# Redesigning a nanobody against a halobacterial output domain

The target was a halobacterial output domain-containing protein from unclassified Halobacteriales.

Target sequence: MSQSTTIRMSEFDVEGTEPLSRTIYGAVAEAKGVDPLDLAPLAQVIDCDSLDKFVAQSSDNVTFSIQFEYAGCRVTITETEISIDPKEDS

Starting nanobody, numbered sequentially rather than by an antibody scheme: EVQLVESGGGLVQAGGSLRLFCAASGFTVSDNMVAWLRQAPGKRREWVALISRQGGIEYADSVKDRFTISRDNAKNTVSLQMNSLKPEDTAIYFCARYNPDEEVLWGQGTQVTVSS

A model of the two together, with the target as the first chain:
Amino acid sequence: MSQSTTIRMSEFDVEGTEPLSRTIYGAVAEAKGVDPLDLAPLAQVIDCDSLDKFVAQSSDNVTFSIQFEYAGCRVTITETEISIDPKEDS
Amino acid sequence: EVQLVESGGGLVQAGGSLRLFCAASGFTVSDNMVAWLRQAPGKRREWVALISRQGGIEYADSVKDRFTISRDNAKNTVSLQMNSLKPEDTAIYFCARYNPDEEVLWGQGTQVTVSS
């Protein structure tokens, strides 16, 4: 049974104003079945404000695939999507 | 007065190594996320590696285990050690800094050519 979540950049970022952190918090919380307020701060894992800047400046002209682990999930950020993949069955 | 200057590019045979340098003027590298990107002729620019303000490091899958990014705060530089080079690594390599409060700053680029 798949627990992975994929969010296309075009679907969640209609105006380009939403922080990646909010999207990642929501997707990880949904994948794990918990309240987003119960997750550890994303900033403890990655420099999310600088990453927001990188993605905002790069999504139309740079190919990238950045992977990190957060709250038991592998998070992958590309120019087209954000993927949340729980690492193990819990 | 702020700038990034790349150096260390050149011609090397496949399997060889090069070390690129990104020297910063007018700002402190450790206060910024710094990334290496590259662009081959006729292709989109692609991300290669980054080092975050906190020192976290990430690599593109295509260069993982062959390239090493590092930061030297005393010299205010970021470097990219490139080992086991392949012809597909041929590109202009750029460094760039990213900060939530500042515009992106790009270097001029340095050419790396890997002959087979």

Every structure and binding outcome here was predicted by modelling, not measured.

## L50N, Q54L and Y98W

Let's begin with L50N, Q54L and Y98W together. This design was predicted to bind far less tightly than the starting nanobody, our first incumbent. In the binder's CDR2, Leu50 had grazed target Ile66 and Gln54 had rested against target Asp47. In CDR3, Tyr98 had lain against target Lys53 and Phe54. The variant could not be placed reliably, so we could not tell which change was responsible.

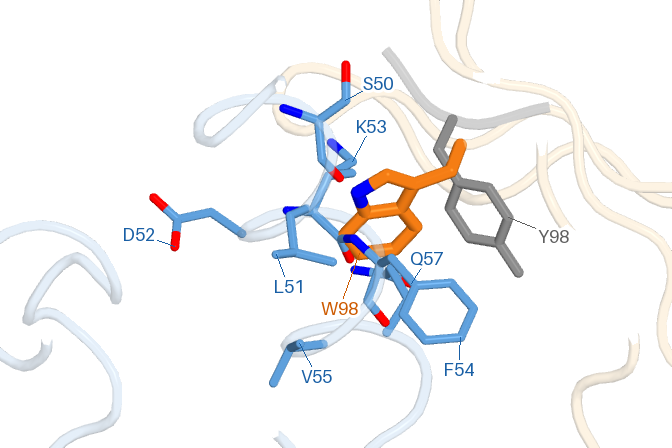
Y98W, with the variant laid onto the earlier pose near target Lys53 and Phe54, shows the old side chain in gray, the new in orange and the target's residues in blue. Only one of the repeated predictions is pictured each time, with dashes for its possible hydrogen bonds; the text goes by what most predictions agree on, which may be fewer bonds.

## Y98L

Y98L alone gave a predicted loss of affinity. Leucine still met target Phe54 and made a backbone hydrogen bond to target Ser50, but no longer covered Lys53. Binder Trp47 also lost Phe54. A broad ring probably filled this space better.

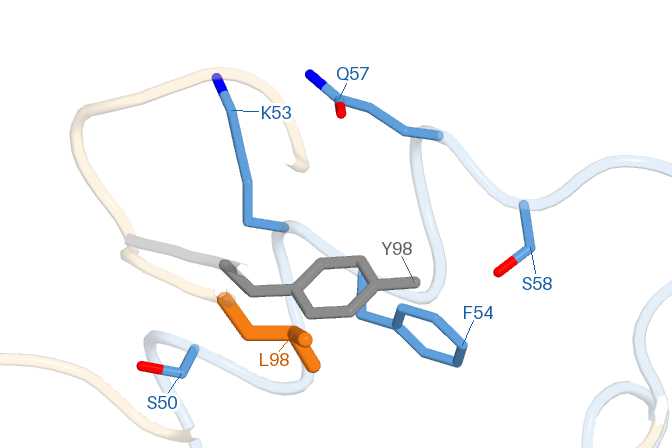
Y98L is shown with target Ser50, Lys53 and Phe54.

## E58L

Next came E58L in CDR2, and against the incumbent it computed as better. The glutamate had only skimmed target Ile66, Gln67 and Phe68, whereas leucine settled against target Ile46. A greasy side chain plausibly suited this largely nonpolar patch better than a charge. This became the incumbent.

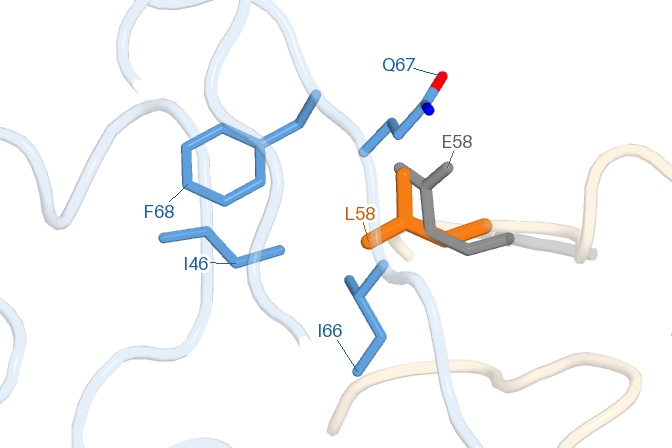
E58L is shown with target Ile46, Ile66, Gln67 and Phe68.

## Q54N

The Q54N variant was expected to bind about as well as the incumbent. The shorter amide gave up glutamine's contact with target Asp47 and just brushed Ala43, apparently at little cost. Gln54 stayed.

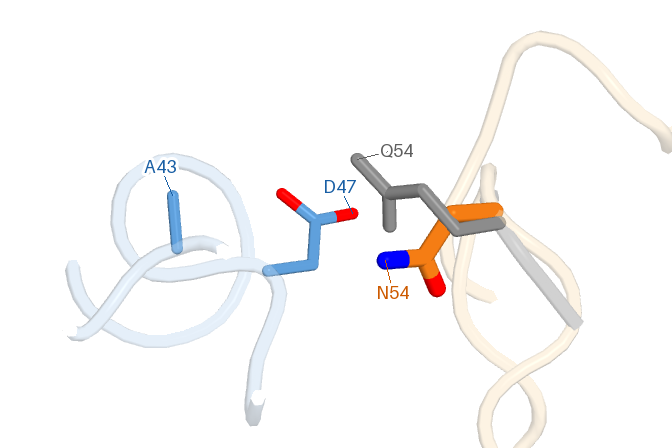
Q54N is shown with target Ala43 and Asp47.

## M33I

With M33I, in CDR1, predicted affinity fell sharply. Methionine had rested on target Ser50 and Leu51; isoleucine kept Ser50 but traded Leu51 for Lys53. Meanwhile binder Arg53 lost its salt bridge to target Asp47 and its hydrogen bonds to Asp47 and Ser50. The shorter, branched side chain may have seated the helix differently and disturbed that network.

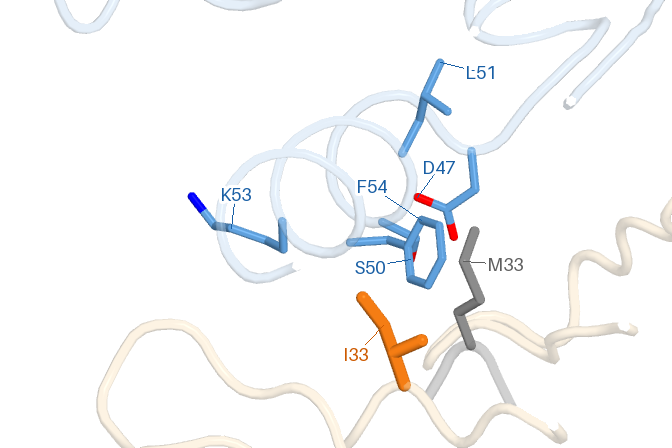
M33I is shown with target Asp47, Ser50, Leu51 and Lys53.

## S52N

Set against the incumbent, S52N was modelled as a weaker binder. Both the old and new CDR2 residues touched target Asp47, while in the framework Arg44 lost its hydrogen bond to the target's Asp60 backbone. The local contacts explained little, though extra bulk may have been unwelcome.

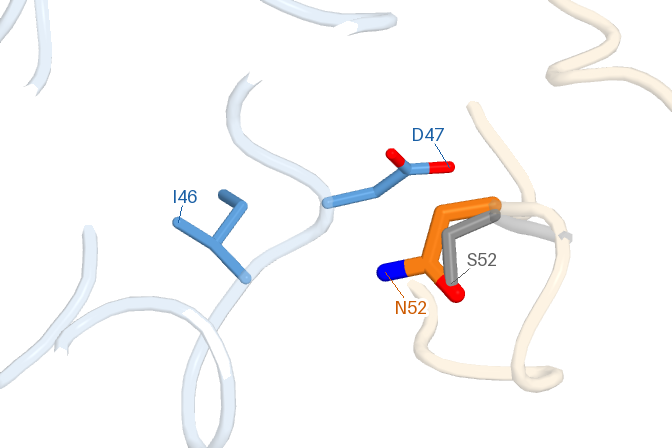
S52N is shown with target Ile46 and Asp47.

## L58R, N99S and P100D

The design combining L58R, N99S and P100D was expected to bind much less tightly. Arg58 kept leucine's contact with target Ile46 and hydrogen-bonded to the Val45 backbone. In CDR3, Ser99 made a backbone hydrogen bond to target Gln57, where asparagine had only grazed Ser50 and Lys53. Asp100 exchanged proline's contact with target Asp49 for a salt bridge to Lys53.

That sounds attractive, but binder Arg53 lost its salt bridge and backbone hydrogen bond to target Asp47. Perhaps that outweighed the gains, though no single change could be blamed.

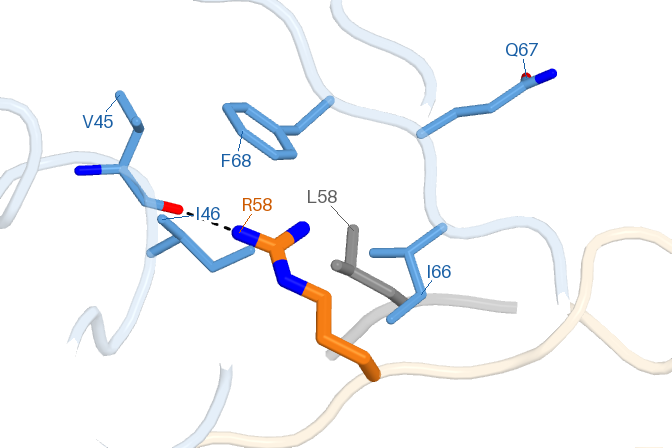
L58R is shown with target Val45, Ile46 and Phe68.

## S52G and Q54N

Pairing S52G with Q54N brought a predicted gain in affinity. Glycine had less contact with target Asp47 than serine, but Asn54 now touched Asp47 and hydrogen-bonded to the target's Ala43 backbone. Binder Arg53 also nestled against Asp47, although Leu58 left target Ile46.

Recall that Q54N alone was neutral. That pointed to glycine, alone or in partnership, perhaps giving the loop room to settle. Both changes entered the incumbent.

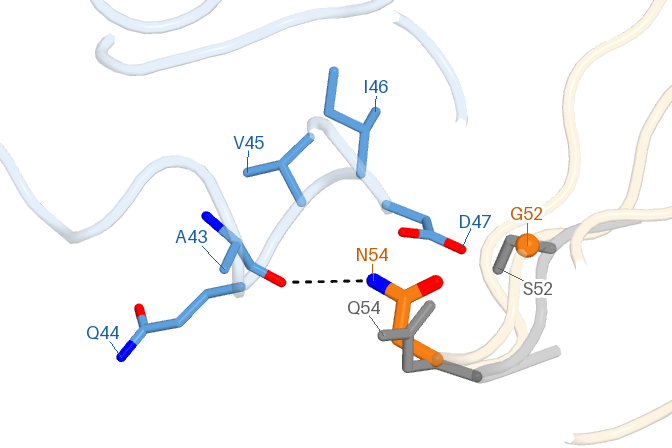
Q54N and S52G are shown with target Ala43, Ile46 and Asp47.

## G56S and N99S

G56S with N99S computed as equivalent to the incumbent. In CDR2, where glycine had made no lasting contact, Ser56 met target Ile46 and hydrogen-bonded to the Asp47 backbone. Ser99, like the asparagine before it, hardly engaged the target. The added contacts brought no net benefit, and neither change was kept.

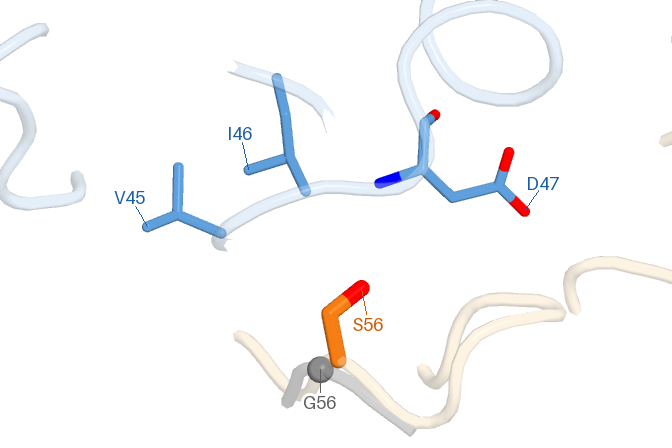
G56S is shown with target Val45, Ile46 and Asp47.

## E102I

The E102I variant, in CDR3, was expected to match the incumbent. The hydrogen bond to target Lys53 came from the binder's backbone and survived, so the charge seemed dispensable. Glu102 stayed.

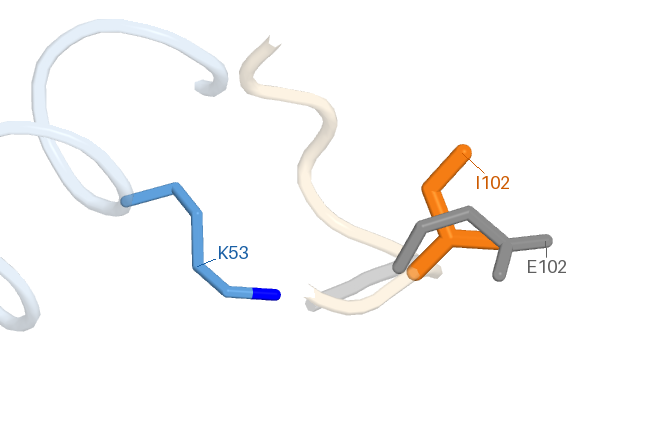
E102I is shown with target Lys53.

## S30G, N32Y and G56S

Together, S30G, N32Y and G56S raised predicted affinity. Binder positions 30 and 32, in CDR1, had no stable target contact before or after. Ser56 again reached target Ile46, and binder Asn54 hydrogen-bonded to that residue's backbone. Binder Met33 gained target Phe54, and framework Glu46 gained target Thr63.

The CDR1 changes may have acted indirectly, through loop shape, but nothing isolated their effect. All three were carried forward.

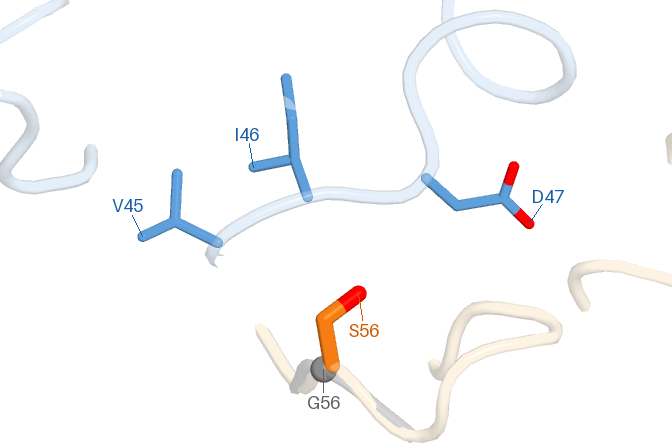
G56S is shown beside target Val45, Ile46 and Asp47.

## S56E, L58F and Y98L

Compared with this incumbent, S56E, L58F and Y98L together were modelled as far worse. Leu58 had by then come to rest on target Phe68, and phenylalanine added Ile46 and Ile66. Glu56 traded serine's Ile46 contact for a hydrogen bond to the target's Asp47 backbone, bringing like charges together. Leu98 again failed to cover target Lys53, and binder Met33 and Trp47 lost target Phe54. Repulsion and the missing tyrosine were both plausible causes.

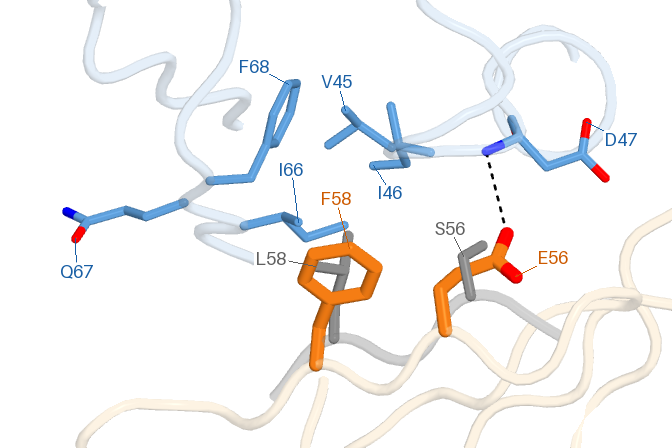
L58F and S56E are shown with target Ile46, Asp47, Ile66 and Phe68.

## E102D

E102D was expected to bind as well as the incumbent. Aspartate kept the backbone hydrogen bond to target Lys53, just as isoleucine had, again suggesting that the side chain mattered little. It was not adopted.

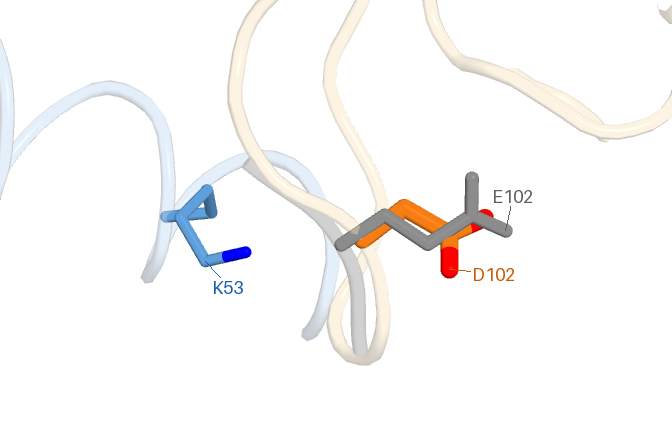
E102D is shown with target Lys53.

## N54S and E102P

N54S with E102P produced a large predicted loss, and the pose shifted. Ser54 lacked asparagine's hydrogen bonds to the backbone of target Ala43 and Ile46, and scarcely reached Asp47. Pro102 made its backbone hydrogen bond to target Gln57 instead of Lys53. Serine may have been too short, or proline may have bent CDR3; we could not separate the two.

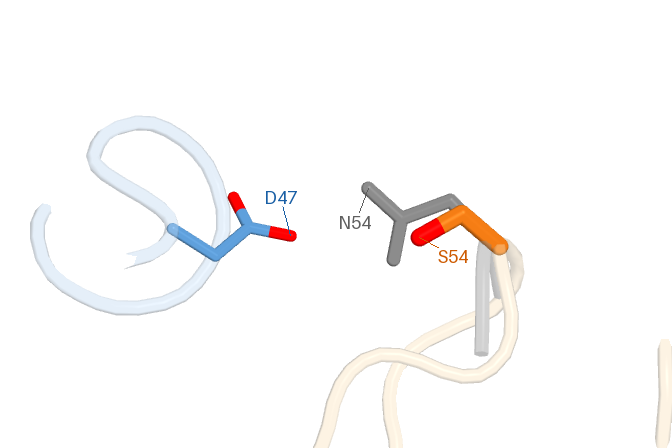
N54S is shown with target Asp47, the old binder laid onto the new pose.

## R53P

Against the incumbent, R53P computed as far worse. In CDR2, arginine had given target Asp47 a salt bridge and a backbone hydrogen bond, and had hydrogen-bonded to target Ser50. Proline merely touched Asp47. With neither a charge nor a backbone NH, it presumably could not anchor the loop, and neighboring Asn54 lost its bond to target Ile46.

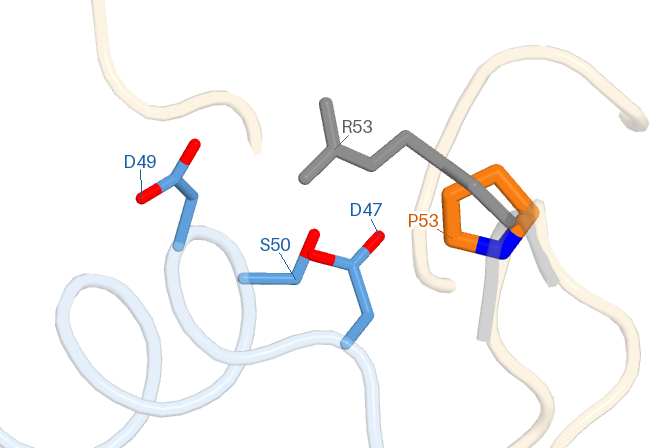
R53P is shown with target Asp47, Asp49 and Ser50.

## L50I, R53N and L58F

The variant with L50I, R53N and L58F was expected to bind much more weakly. Ile50 pressed against target Phe54 and Ile66, where leucine had only brushed Leu51 and Ile66, and Phe58 again spanned target Ile46, Ile66 and Phe68. Asn53 kept the backbone hydrogen bond to target Asp47 but lost the salt bridge and the bond to Ser50. Given R53P, I suspected that extra nonpolar contact could not replace the arginine.

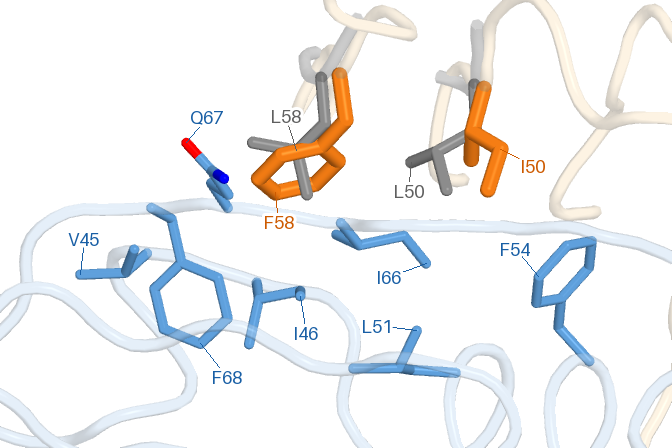
L58F and L50I are shown with target Ile46, Phe54, Ile66 and Phe68.

## What this target wants from a binder

The best design carried S30G, N32Y, S52G, Q54N, G56S and E58L. It had a confidently modelled interface and was predicted to bind far better than the start.

Final sequence: EVQLVESGGGLVQAGGSLRLFCAASGFTVGDYMVAWLRQAPGKRREWVALIGRNGSILYADSVKDRFTISRDNAKNTVSLQMNSLKPEDTAIYFCARYNPDEEVLWGQGTQVTVSS

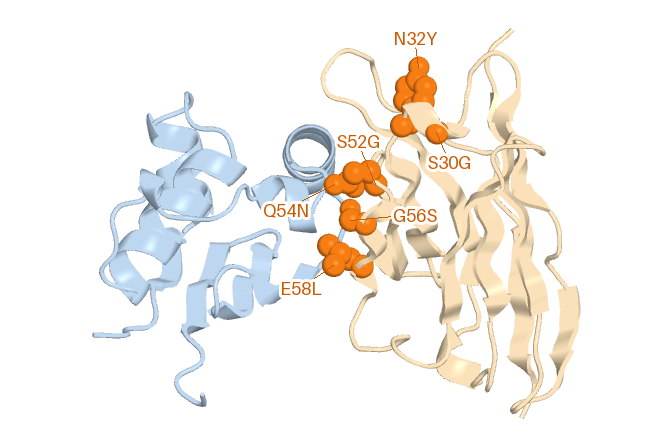
The whole final complex shows the target in pale blue, the binder in pale orange and the side chains that differ from the start as orange spheres.

So what did the predictions favor? Around target Asp47, they favored a long, positive Arg53, flanked by a tiny Gly52 and an Asn54 whose amide could reach the target's backbone. Beside the target's Ile46 and Phe68, they favored leucine at binder position 58 and accommodated a small serine at 56. Against the helix bearing target Leu51, Lys53 and Phe54, they favored a flexible Met33 and an aromatic Tyr98.

The framework contributed too, though it was never varied. Binder Trp47 lay across target Phe54 and Phe64 through Ile66, and both it and binder Arg45 paired with the target's Thr63 backbone. Binder position 102 accepted acidic or nonpolar side chains.

The predictions argued against replacing binder Arg53, against isoleucine at 33, asparagine at 52 and leucine at 98. More tentatively, because these came in combinations, they disfavored an acid at 56, serine at 54 and proline at 102. Above all, they favored preserving the grip on target Asp47, since new contacts elsewhere never made up for losing that salt bridge.